# Fitting a minibinder to a Phytohabitans nitroreductase

This site on a nitroreductase from Phytohabitans posed a mixed chemical problem. Leucine, valine and alanine side chains offered a nonpolar surface to cover, while nearby loops and strands exposed polar backbone groups, which are costly to bury without a hydrogen-bond partner.

Target sequence: MASGDGSGRHTALVDRLVLTALRTPVLNAVLDHGLCQLRYRGRRTGRPVALPVQYARHGADVVVYVGAAAGKSWWRNFATPYPVEVEVRGERYTGIGRLVRAGTPDRARISDIYRGQHPRARFVDTDPFVHIALRPERGRQA

Starting binder, 64 residues: SMFEDAYRELAEELSDEEAKRDFEYLYRKLKPIYDEKYKNASPEMREKIARSFILALEVFVNAV

The binder met the site with its second and third helices. Each round altered the running best and was compared with it. All complexes were modelled, and all outcomes were predicted from those models rather than measured.

## Round 1: V64A

The binder's last residue, V64, rested against target H10. Shortening it to alanine gave a design that was inferior by the score, and the starting sequence was kept. The variant could not be placed reliably, but losing two methyl groups plausibly left the histidine less covered.

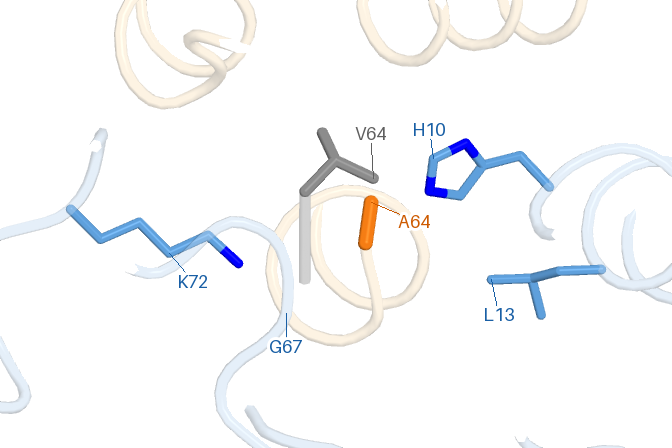
V64A is shown with the old side chain in gray, the new one in orange, and target H10, L13, G67 and K72 in blue. Throughout, dashed lines are the polar contacts of just the one model drawn; the text follows the consensus of the predictions, so the two can differ.

## Round 2: R51E

This mutation reversed the charge of binder R51, a third-helix residue with no consistent target partner. By the score, the variant was inferior, and it was dropped. Its position on the target was uncertain, and the contacts did not explain the loss.

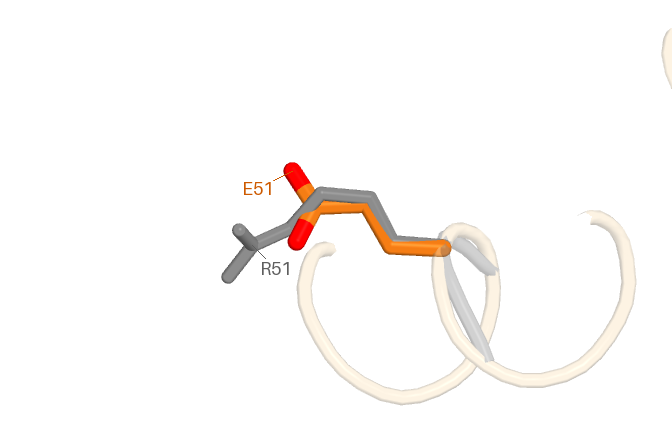
R51E is shown, with no target residue near enough to draw.

## Round 3: A56L

Leucine replaced binder A56, which only grazed target L17 and L27 from the third helix. The design was superior by the score and became the running best.

L56 packed against target A21 and L27. Binder V59 and F60 both gained contact with target L17, although binder K37 lost its packing against target A21. The larger side chain probably filled nonpolar space that alanine had left open.

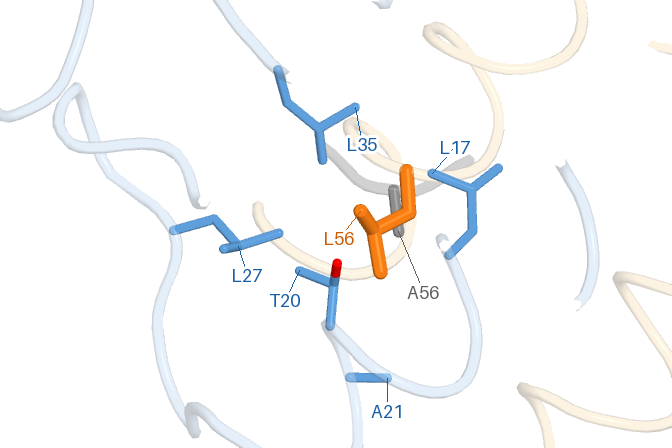
A56L is shown among target L17, T20, A21, L27 and L35.

## Round 4: F60W

Binder F60, on the third helix, lay against target H10, L13, V14 and L17. With tryptophan there, the design was far inferior by the score, so phenylalanine stayed. No dependable binding arrangement emerged. The double ring may have been too bulky for a space that suited a single ring.

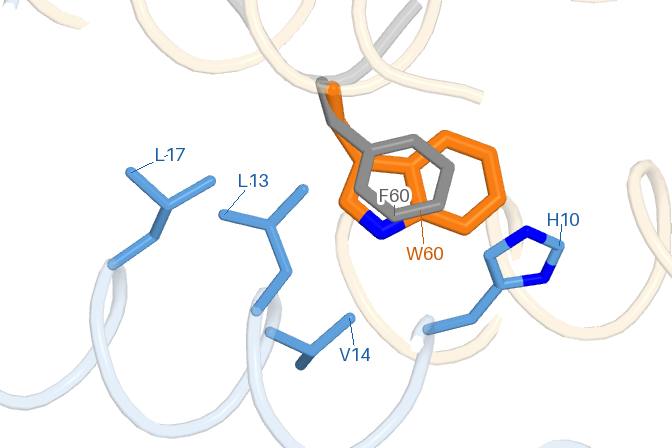
F60W is shown beside target H10, L13, V14 and L17.

## Round 5: D16Y

Tyrosine replaced D16, a binder loop residue that brushed target R9. The result was far inferior by the score and was discarded. The model gave no trustworthy new contacts. Aspartate often stabilizes turns and helix starts, so the damage may have been to the binder's own shape.

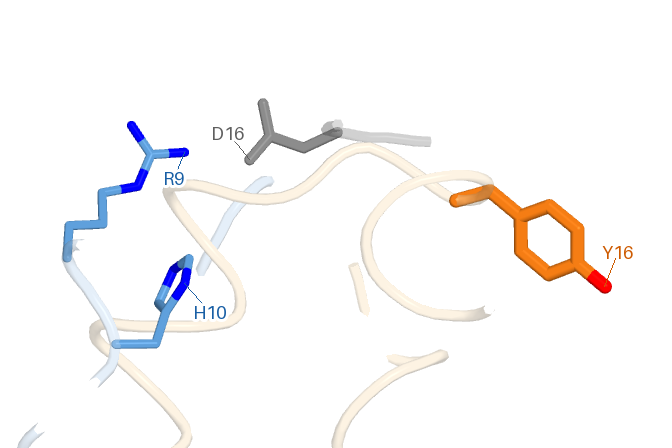
D16Y is shown near target R9 and H10.

## Round 6: V59A

From the third helix, binder V59 touched target L17 and the target's strand residues L35, P52, V53 and Q54. Trimming it to alanine proved far inferior by the score, and valine was retained. The variant had no well-defined placement, perhaps because alanine left a cavity where the target's helix and strands met.

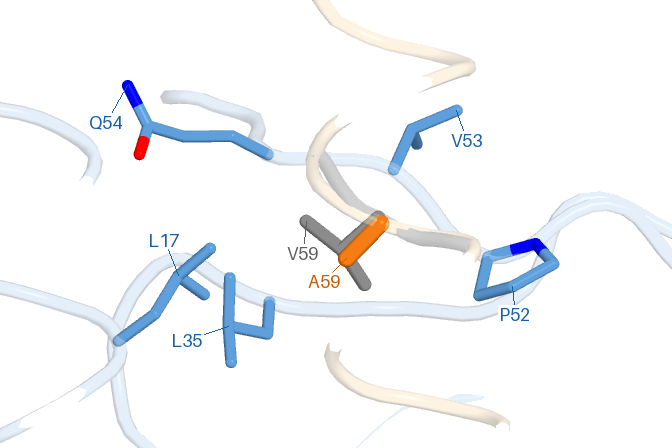
V59A is shown with target L17, L35, P52, V53 and Q54.

## Round 7: Y34M/L56M

Methionines replaced binder Y34, which touched target A21 from the second helix, and binder L56, which touched target A21 and L27. By the score the pair was far inferior, and neither was kept. The modelled complex was unreliable. Flexible methionines may have packed less firmly, but the effects of the two mutations could not be separated.

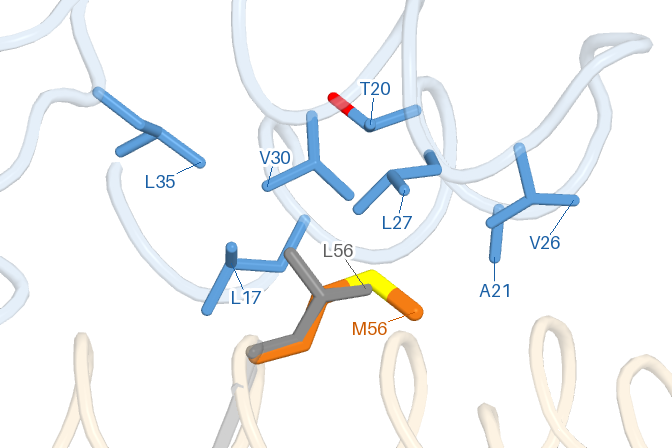
L56M is shown with nearby target residues, including L17, A21 and L27.

## Round 8: R21P

Proline replaced R21, which sat in the binder's second helix without a lasting target contact. This design was far inferior by the score and was set aside. It found no clear position on the target. Proline lacks the backbone NH needed for helical hydrogen bonding, so it probably distorted a helix that carried several interface residues.

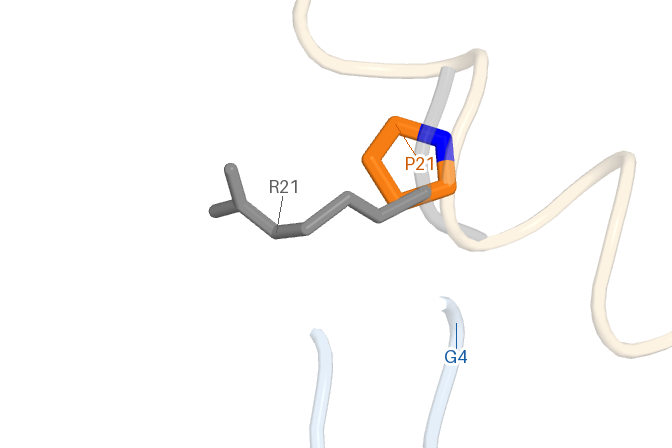
R21P is shown near target G4.

## Round 9: D22E

Binder D22, on the second helix, touched target G8 and H10 and hydrogen-bonded to the backbone of target R9 and H10. Glutamate in its place was inferior by the score, so aspartate remained. New contacts could not be assigned with confidence. The charge was unchanged, which suggested that the extra methylene misaligned the hydrogen bonds.

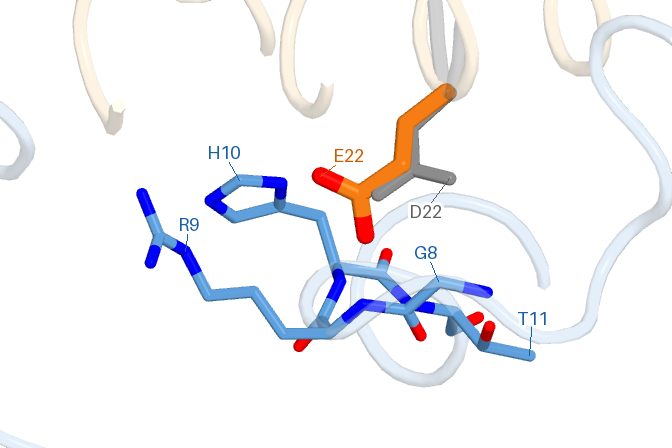
D22E is shown beside target G8, R9, H10 and T11.

## Round 10: K29T/F60H

Threonine replaced binder K29, which skimmed target V18 from the second helix, and histidine replaced binder F60 against target H10, L13, V14 and L17. Far inferior by the score, the variant was not carried forward. No convincing complex was predicted. A polar ring in mostly nonpolar surroundings was a likely cost, although threonine, a poor helix former, could also have contributed.

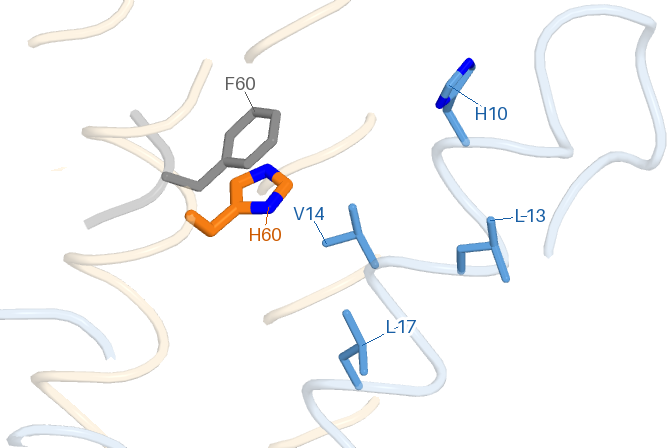
F60H is shown with target H10, L13, V14 and L17.

## Round 11: L30V

Binder L30, a second-helix partner of target V18, was shortened to valine. The design was inferior by the score, and leucine stayed.

V30 still reached target V18, but other contacts shifted. Binder F53 and L56 gained target A21 and T20, respectively. Binder Y34 lost target A21, while binder K37 lost its hydrogen bond to that residue's backbone and its contact with target P25. The shorter side chain may have let the helices settle less favorably.

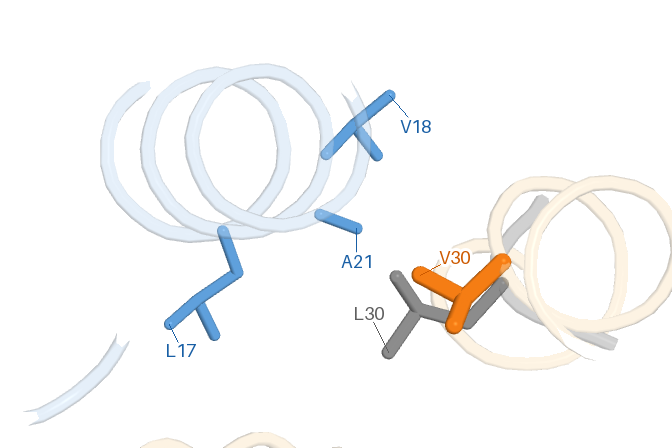
L30V is shown near target L17, V18 and A21.

## Round 12: M2L/L55F

Leucine replaced M2, which had no regular target contact from the binder's first helix. Phenylalanine replaced L55, which touched target L31 and P52 from the third. Together they were superior by the score, and both entered the running best.

Binder L2 made no persistent contact, whereas F55 kept the old partners and added target C36 and Q37. Wider coverage of the strands was a plausible reason, though neither mutation was tested alone.

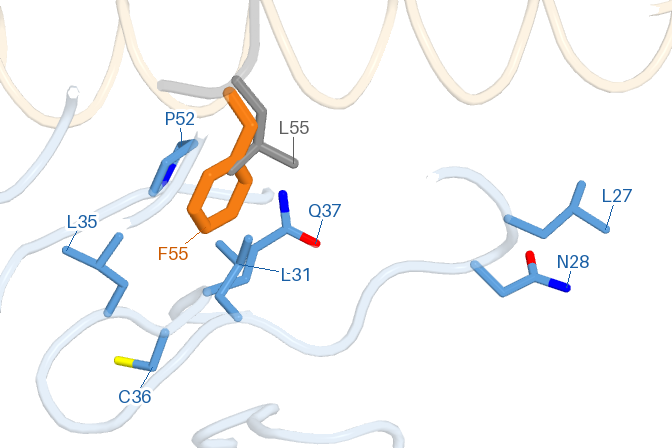
L55F is shown with nearby target residues, including L31, C36, Q37 and P52.

## Round 13: F55R/A63I

Arginine replaced binder F55 against target L31, C36, Q37 and P52. Isoleucine replaced binder A63, whose backbone hydrogen-bonded to that of target G67. The combination was far inferior by the score and was dropped. Its binding geometry was unresolved. A charge on a largely nonpolar patch, crowding at the third helix's end, or both could have been responsible.

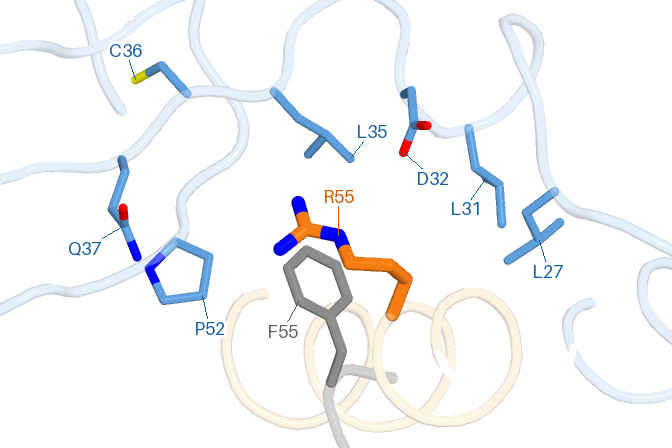
F55R is shown with surrounding target residues, including L31, D32, C36, Q37 and P52.

## Round 14: V59L

Binder V59, nestled among target L17, L35, P52, V53 and Q54, was enlarged to leucine. By the score this was far inferior, leaving the running best unchanged.

L59 kept the first three partners but lost target V53 and Q54. Binder F55 also lost target C36, and binder A63 lost its backbone bond to target G67. Since alanine had also fared poorly, the space seemed to require valine's particular size and branching.

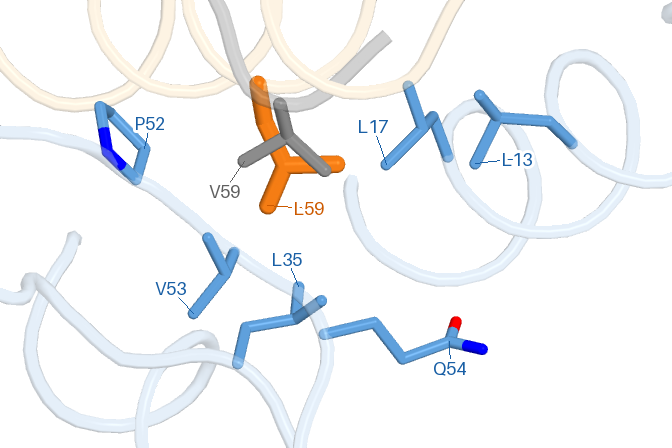
V59L is shown among target L13, L17, L35, P52, V53 and Q54.

## Round 15: A63S

This mutation added a hydroxyl to binder A63, which had engaged target G67 through a backbone hydrogen bond. The serine variant was superior by the score and took over as the running best.

S63 preserved that bond and added one to the backbone of target Q54. Binder L56 gained target L17, while the backbone of binder N62 lost a bond to target K72. The hydroxyl probably helped by satisfying a polar group while adding little bulk.

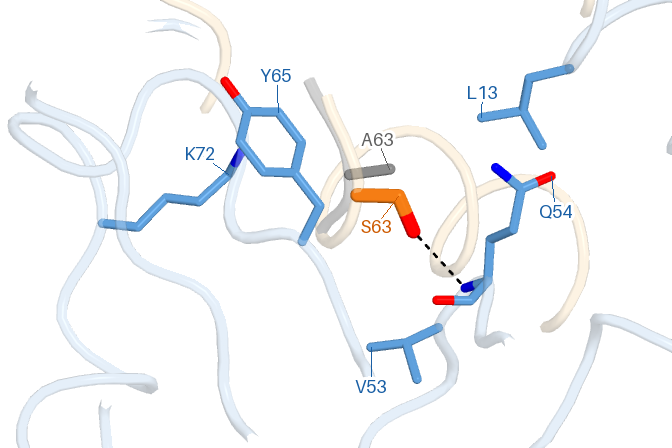
A63S is shown with target L13, V53, Q54, Y65 and K72.

## Round 16: R51E

Binder R51, still without a stable target partner, was again changed to glutamate. The design was about level by the score, so arginine stayed.

E51 found no consistent partner either. The backbone of binder N62 gained a bond to target W74, while binder K37, K48 and S52 lost interactions with target P25, V26 and L27, respectively. The contrast with round 2 suggested that this mutation's effect depended on the rest of the sequence.

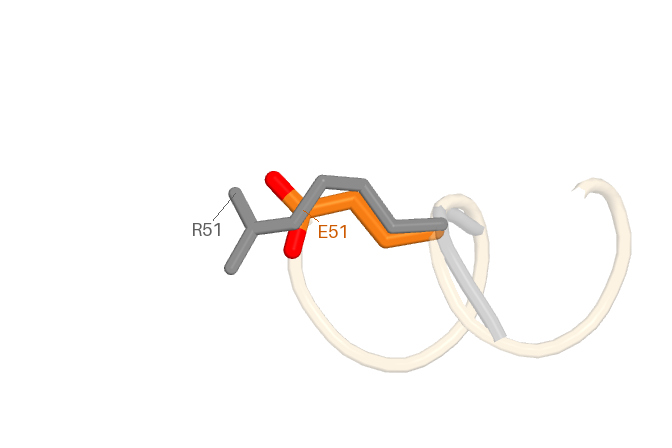
R51E is shown, with no target residue close enough to appear.

## What the target wants from a binder

The best design came from round 15 and carried M2L/L55F/A56L/A63S. It was far superior to the start by the score, and its interface was predicted with confidence.

Final sequence: SLFEDAYRELAEELSDEEAKRDFEYLYRKLKPIYDEKYKNASPEMREKIARSFIFLLEVFVNSV

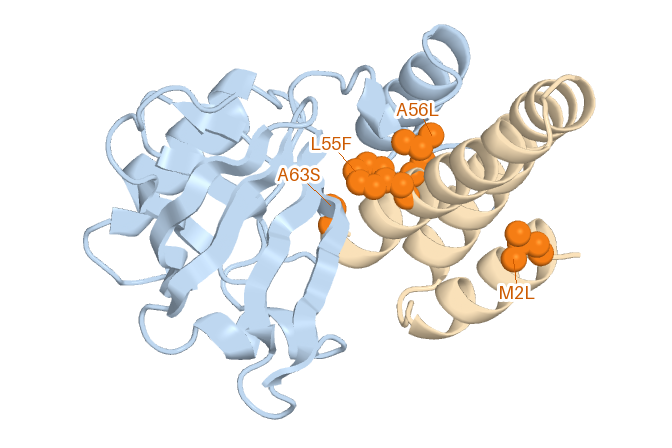
The final complex is shown with the target in pale blue, the binder in pale orange, and side chains that differ from the start as orange spheres.

The predictions favored a closely fitted nonpolar face on the binder's third helix. Leucine suited position 56, against target L17, A21 and L27. Valine suited 59, between the target's helix and strands, and phenylalanine suited 60, against target H10, L13, V14 and L17. Phenylalanine at 55 covered target Q37 and P52, although its support came only from paired mutations. On the second helix, leucine was preferred to valine at 30, facing target V18.

Around this face, the models favored short polar side chains that reached the target's backbone: aspartate at 22 for target R9 and H10, and serine at 63 for target Q54. They also favored keeping binder D16 and V64, and avoiding proline in the second helix, tryptophan at 60, and either alanine or leucine at 59. Even conservative mutations could be costly, so predicted binding appeared to depend on a side chain's length and shape as well as its chemical class.